The target is a PTS EIIA type-2 domain-containing protein from Asticcacaulis, possibly a single domain of it: MFLTDVLERNGVAGPVSANSKRHALQTVAELAERGLGIDSDIIFQGLLDREKLSSTGVGLGVAVPHATLKGLTRMHGVFVRLDTPIDFESIDDVPVDLIFALFAPEDAGSEHLRALAKVSRVLRQKPLRDALRKVDNADALYALLNQDHAQNTSAA

The starting design is a 90-residue minibinder: EEREIRRLARKIFRFLIENRDNYDNIEDRFEDKFFPDEFPGFDRPEIREHFLDFVIFLAGGDDRLLRRKILQFVRRFFRERRRRRRRRRR

This is the structural model for those sequences.
Amino acid sequence: MFLTDVLERNGVAGPVSANSKRHALQTVAELAERGLGIDSDIIFQGLLDREKLSSTGVGLGVAVPHATLKGLTRMHGVFVRLDTPIDFESIDDVPVDLIFALFAPEDAGSEHLRALAKVSRVLRQKPLRDALRKVDNADALYALLNQDHAQNTSAA
Amino acid sequence: EEREIRRLARKIFRFLIENRDNYDNIEDRFEDKFFPDEFPGFDRPEIREHFLDFVIFLAGGDDRLLRRKILQFVRRFFRERRRRRRRRRR
Repeated sequence: MFLTDVLERNGVAGPVSANSKRHALQTVAELAERGLGIDSDIIFQGLLDREKLSSTGVGLGVAVPHATLKGLTRMHGVFVRLDTPIDFESIDDVPVDLIFALFAPEDAGSEHLRALAKVSRVLRQKPLRDALRKVDNADALYALLNQDHAQNTSAA
Repeated sequence: EEREIRRLARKIFRFLIENRDNYDNIEDRFEDKFFPDEFPGFDRPEIREHFLDFVIFLAGGDDRLLRRKILQFVRRFFRERRRRRRRRRR
């Protein structure tokens, strides 16, 4: 549910090929440039600087790269599904194929933290991860990310 | 050494679990409890990014991965602190 506040259709790609964490972060940055209009080299450097502190691989084949960027006024996310999982130095040693990157204004404060927490919580849902791994186009990926995240309190 | 690492890791873990349902000002509360006494010589941006990691794992709900992430950080912190102390002696 909250993911739709930061994720737009043109920020979703997959399946895509990457052969390393660096290559995957470059791909993420190029995707983010489409929505942000910020030079992908600047975005990439922000992601890389953050990754040098510690891996943003959160386990179960999921990574949540993130950075603050100058010039942003709102949170912005992108999603990439890789065709083949790559080594991301994740804490559980599982290679990553599901990447949700999050970009924040420098003054986002607790909004940045809450957004990261929500992405982590949503992507811990096994049925969602399984579905994201089965589909073969970006429209289907986007549709999955827009649904099936809320508590089951509003059955249609 | 290992005892100090485990003590700090448990203190961080307890703090995070106690705040699992309340993210309001949690970064400030973390800083008040731990900084600078537990992290001498570390600047706030370094601590902030590691704290974001802890919250990501806390929200994910896998306490074992959260504990591993905390230990990884604390061990790195002790290695970096030791390296900085060696530079000052030279």

The site combines a target helix bearing Leu113, Leu116, Ala117, Ser120 and Arg124 with the stretch from Arg50 to Val58 and a loop carrying Ile91. Binder helix 3 spans most of this surface, while helix 4 reaches target Leu53, Ser55 and Ile91. Below, residues belong to the binder unless marked as the target's. All structures and effects described here come from a structural model and are plausible but untested predictions. Each variant is made from and compared with the baseline, the best design so far.

Val55Ser/Gly60Asn is computed to be unfavorable. Ser55 still lies against target Leu113 and Asn60 hydrogen-bonds to target Ser120, but the backbone bond to target Arg124 disappears. Leu52, Ile56 and Ala59 also lose contacts, suggesting that the more polar helix seats less well.

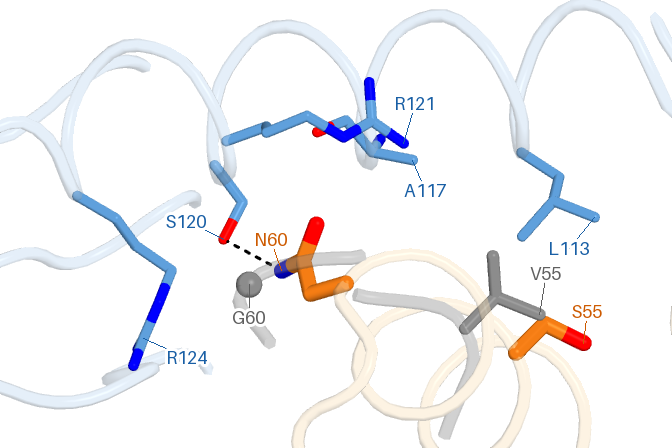
Gly60Asn and Val55Ser, with old side chains in gray, new ones in orange, and target residues including Leu113, Ser120 and Arg124 in blue. Each close-up shows one of several predicted models, with close polar atoms joined by dashes; the text goes by what most predictions agree on, which may be fewer bonds.

His50Tyr scores above the starting design and becomes the baseline. Both rings rest against target Leu53; the larger tyrosine may cover that aliphatic side chain better.

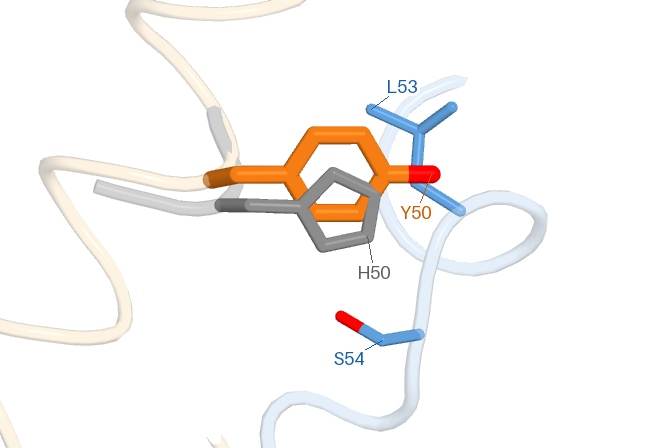
His50Tyr beside target Leu53 and Ser54.

Tyr50Phe/Arg68Asn comes out far behind in the prediction. Phe50 keeps the contact with target Leu53. Asn68 still touches target Ile91 but lacks arginine's hydrogen bond to its backbone, and a short amide is probably a poor partner for isoleucine. This pair alone cannot apportion the loss.

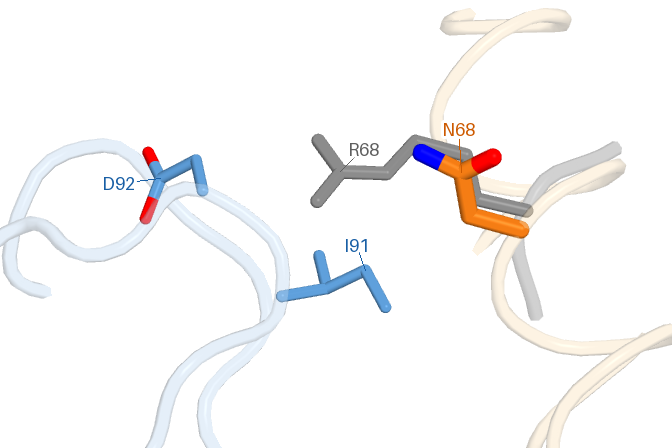
Arg68Asn beside target Ile91 and Asp92.

Tyr50Met/Arg76Trp is expected to hurt. Tyr50 and Arg76 both lie against target Leu53, with the arginine also hydrogen-bonding to its backbone. Neither replacement holds a steady target contact, so hydrophobic character alone seems insufficient here.

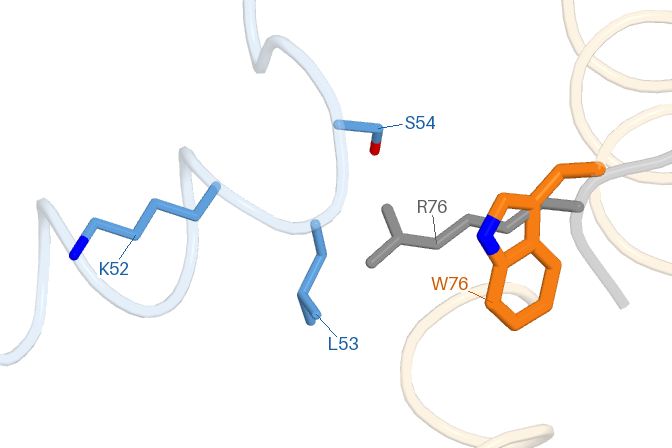
Arg76Trp with target Lys52, Leu53 and Ser54.

Tyr50Phe on its own scores below the baseline. Here the ring loses steady contact with target Leu53, and the Glu49 salt bridge to target Arg50 and the Lys69 bond to target Ser55 also go. The hydroxyl has no identified target partner, but may help position this edge. The larger drop with Tyr50Phe/Arg68Asn implies that Asn68 carries its own cost.

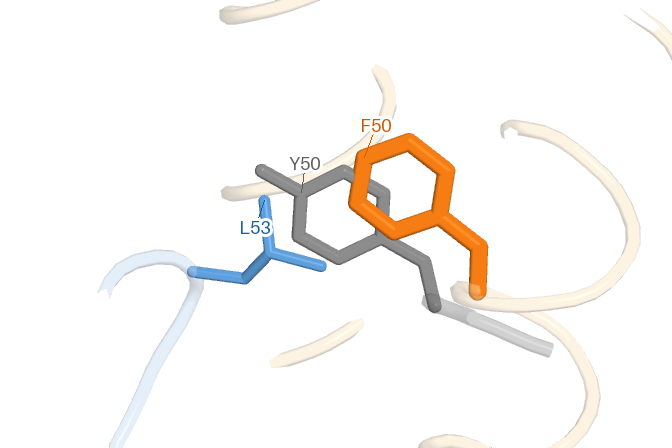
Tyr50Phe with target Leu53.

Lys69His/Arg76Asn is computed to be unfavorable. Lys69 hydrogen-bonds to target Ser54 and the backbone of target Ser55, whereas histidine leans against target Ile91. Asn76 only grazes target Leu53. The shorter side chains apparently cannot reach the old polar partners, and new contacts with target Leu113 and Ala117 do not compensate.

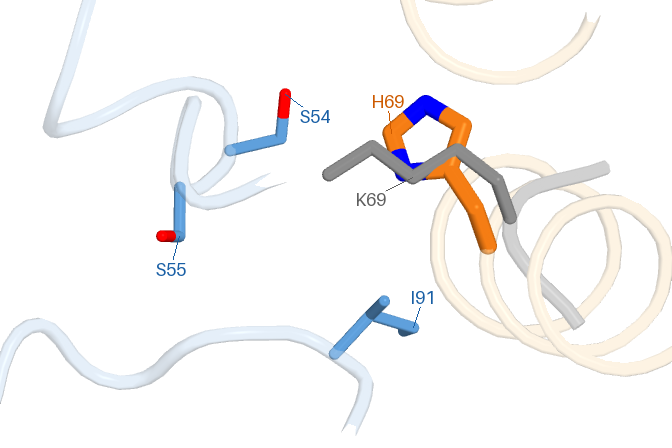
Lys69His with target Ser54, Ser55 and Ile91.

Ile56Ala/Gly60Met comes out ahead in the prediction and is carried forward. Ala56 gives up target Val58 while staying against target Leu116. Met60 supplies a flexible nonpolar side chain that lies along target Val58, Ser120 and Arg124, and the Ala59 backbone takes over the bond to that arginine. Moving bulk one helical turn along appears to suit the surface, although neither substitution is tested alone.

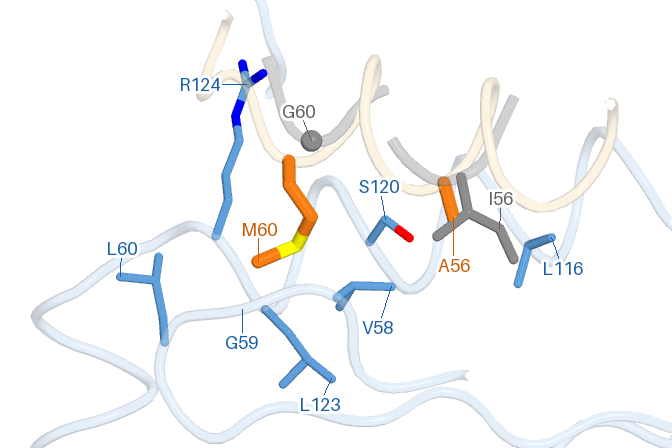
Gly60Met and Ile56Ala among target Val58, Leu116, Ser120 and Arg124.

Arg68Leu/Arg76Glu scores level with the baseline and is not kept. Leu68 preserves contact with target Ile91 without the backbone hydrogen bond, while Glu76 lets go of target Leu53. Both arginines thus seem replaceable, though new contacts from Tyr23 to target Arg114 and Leu52 to target His66 may offset a loss.

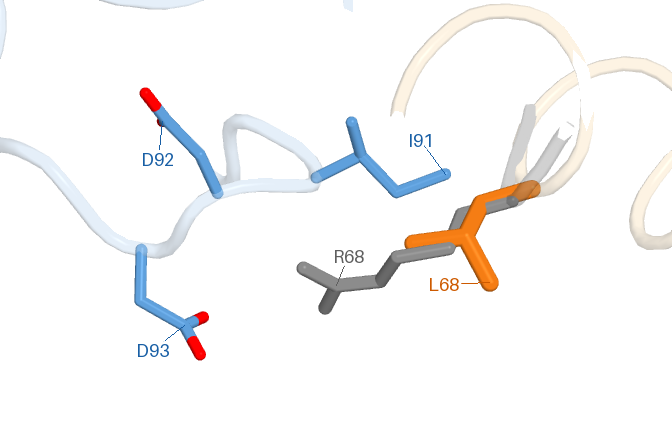
Arg68Leu beside target Ile91, Asp92 and Asp93.

Asp53Ala is computed to be neutral, leaving the baseline in place. It removes a salt bridge to target Arg50 and a hydrogen bond to target Ser54, while Glu46 gains contact with target Leu53. Those polar bonds may do little more than repay the cost of shedding water.

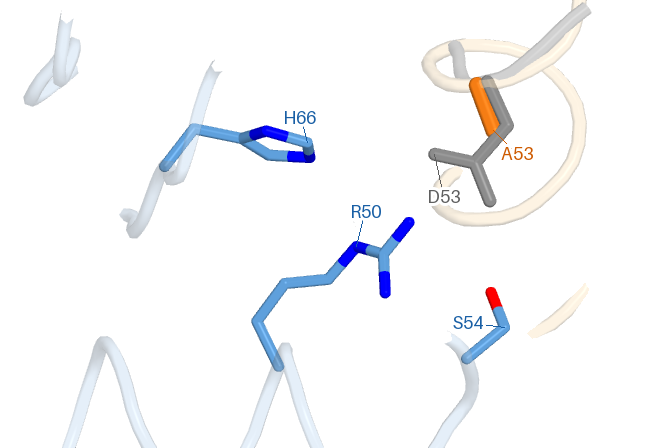
Asp53Ala with target Arg50, Ser54 and His66.

Ala56Leu/Gln72Ala is expected to hurt. Leu56 reaches target Val58 and Val64 as well as Leu116, and Ala72 loses only glancing contacts. The added contacts do not explain the decline; crowding beside Met60 is one possibility.

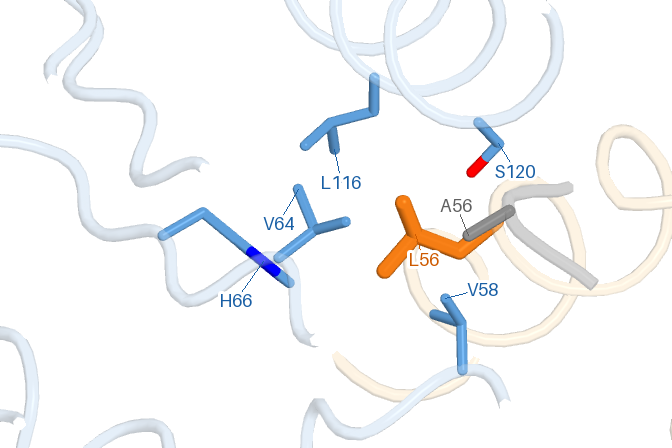
Ala56Leu among target Val58, Val64, Leu116 and Ser120.

Met60Asp/Arg68Ile scores far below the baseline. Asp60 forms a salt bridge with target Arg124 but abandons target Val58 and Ser120, and the Ala59 backbone bond is lost. Ile68 retains only nonpolar contact with target Ile91, as the tolerated leucine does. This points to a charge in methionine's place as the likelier problem, though isoleucine's branching could contribute.

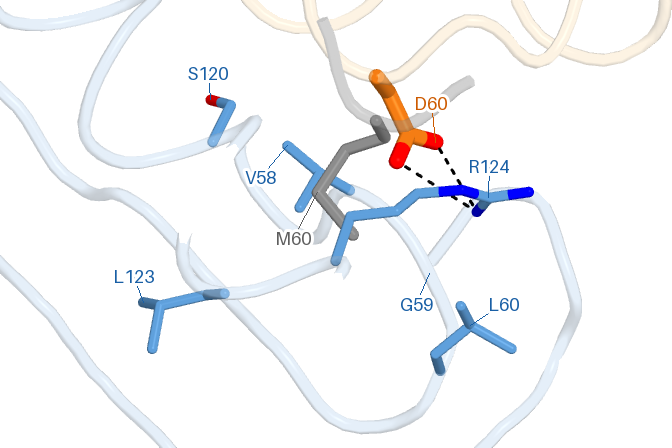
Met60Asp among target Val58, Ser120, Leu123 and Arg124.

Phe57Leu/Gln72Glu comes out about even in the prediction and is set aside. Leu57 keeps target Val58 but loses target Ile91, and position 72 remains marginal. An aromatic ring at 57 appears dispensable in this combination.

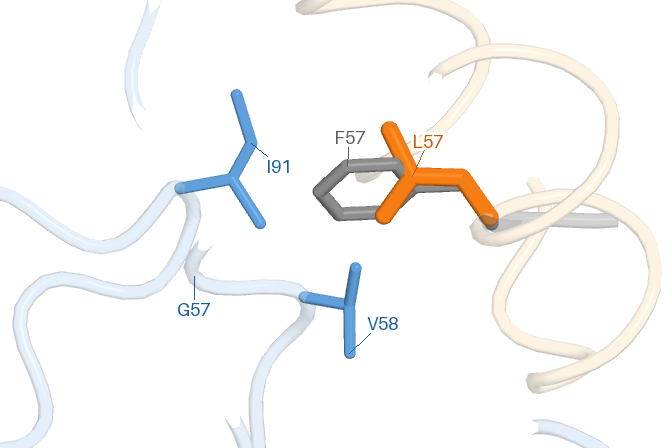
Phe57Leu with target Gly57, Val58 and Ile91.

Pro45Lys/Val74Ala is computed to be favorable and joins the baseline. Neither position has a steady target contact before or after, so contacts offer no explanation. Lysine and alanine generally suit helices better than proline and valine, and either might steady the helices that present the binding face.

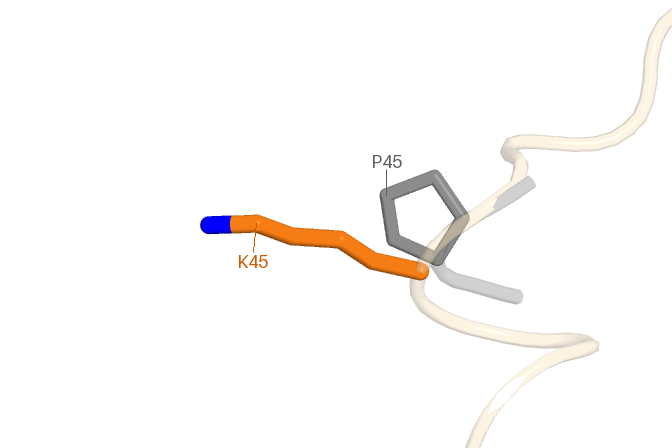
Pro45Lys, with no target residue near enough to be drawn.

Arg48His is expected to make little difference, and arginine stays. Histidine loses the hydrogen bond to the backbone of target Gly109 and finds no other partner, suggesting that this bond contributes little.

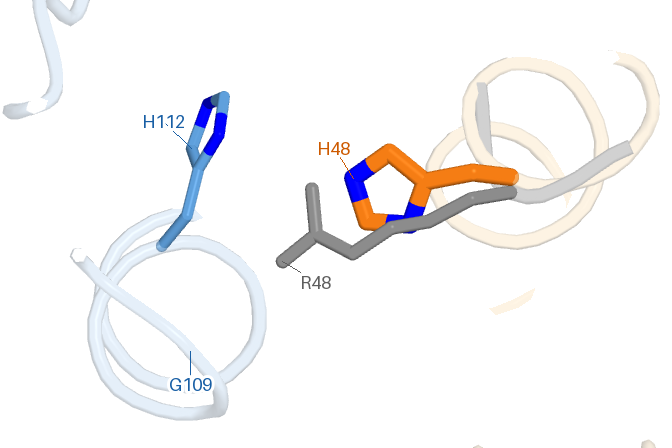
Arg48His with target Gly109 and His112.

With Ala59Gly/Met60Phe, the design comes out behind in the prediction. Phe60 keeps methionine's partners and adds target Gly59, Leu60, Val62 and Leu123. Binder Gly59, however, loses alanine's close contact with target Ala117 and its backbone bond to target Arg124. Glycine may loosen the helix, or the rigid ring may fit awkwardly despite its wider reach.

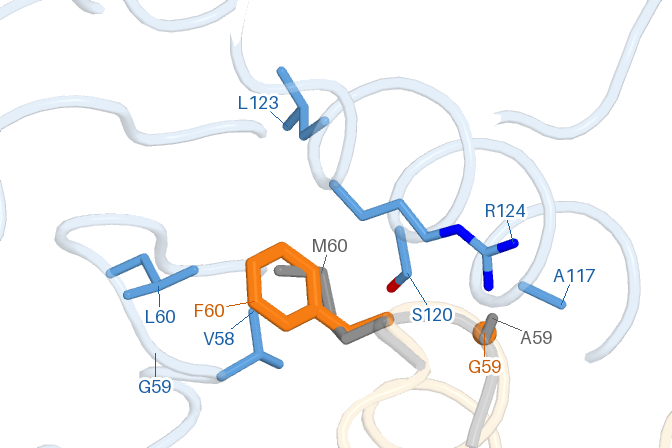
Met60Phe and Ala59Gly among target Val58, Ala117, Leu123 and Arg124.

Glu46Asp/Arg48His scores about the same as the baseline and is not adopted. Neither acid at 46 engages the target steadily, and His48 again drops the bond to target Gly109. Elsewhere, Glu49 gains a hydrogen bond to target His66, while Asp24 parts from target Arg114 and Leu52 from target Leu116, with no evident net effect.

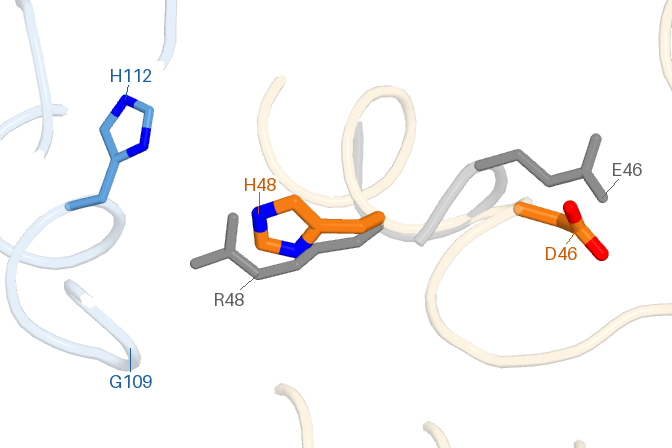
Arg48His and Glu46Asp with target Gly109 and His112.

Leu52Ala/Ala56Ile is computed to be unfavorable. Leu52 sits against target Leu113 and Leu116, which alanine merely brushes. Ile56 reaches target Val58 and Leu116 but lacks alanine's backbone bond to target Ser120. Bulk at 56 apparently cannot replace bulk at 52, and may crowd Met60.

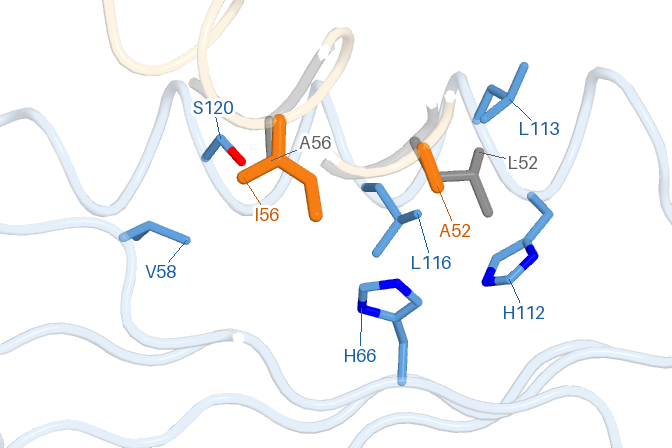
Ala56Ile and Leu52Ala among target Val58, Leu113, Leu116 and Ser120.

The best design carries Pro45Lys/His50Tyr/Ile56Ala/Gly60Met/Val74Ala and scores far above the start, with a confidently predicted interface: EEREIRRLARKIFRFLIENRDNYDNIEDRFEDKFFPDEFPGFDRKEIREYFLDFVAFLAMGDDRLLRRKILQFARRFFRERRRRRRRRRR

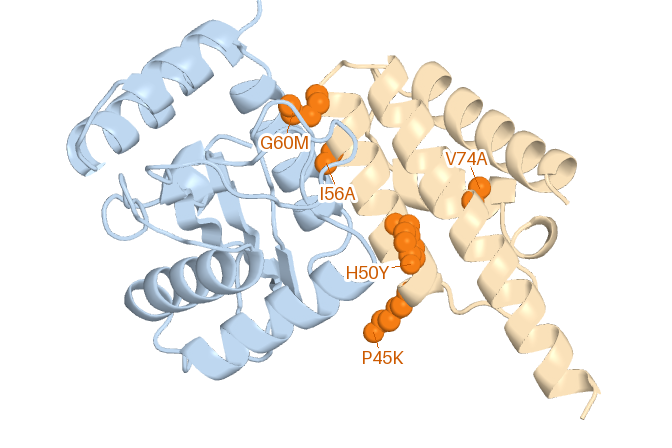
The final complex, with the target in pale blue, the binder in pale orange and side chains that differ from the start as orange spheres.

For this target, the predictions favor a largely nonpolar helical face with carefully placed bulk. Ile26, Phe51, Leu52 and Val55 gather around target Leu113, and Ala59 meets target Ala117 while its backbone bonds to target Arg124. A small residue at 56 accompanies a flexible methionine at 60, which covers target Val58 and Ser120. Tyrosine is the preferred residue tried at 50, against target Leu53. On helix 4, the predictions support arginine or possibly leucine at 68 against target Ile91, and keeping lysine at 69 near target Ser55. Helix-friendly residues at 45 and 74 are favored as a pair, while the polar contacts at 48 and 53 appear optional.

The choices to avoid, inferred mostly from paired substitutions, are short polar residues at 60 or 68, larger residues at 56 alongside Met60, truncation of Leu52, and glycine at 59 combined with phenylalanine at 60.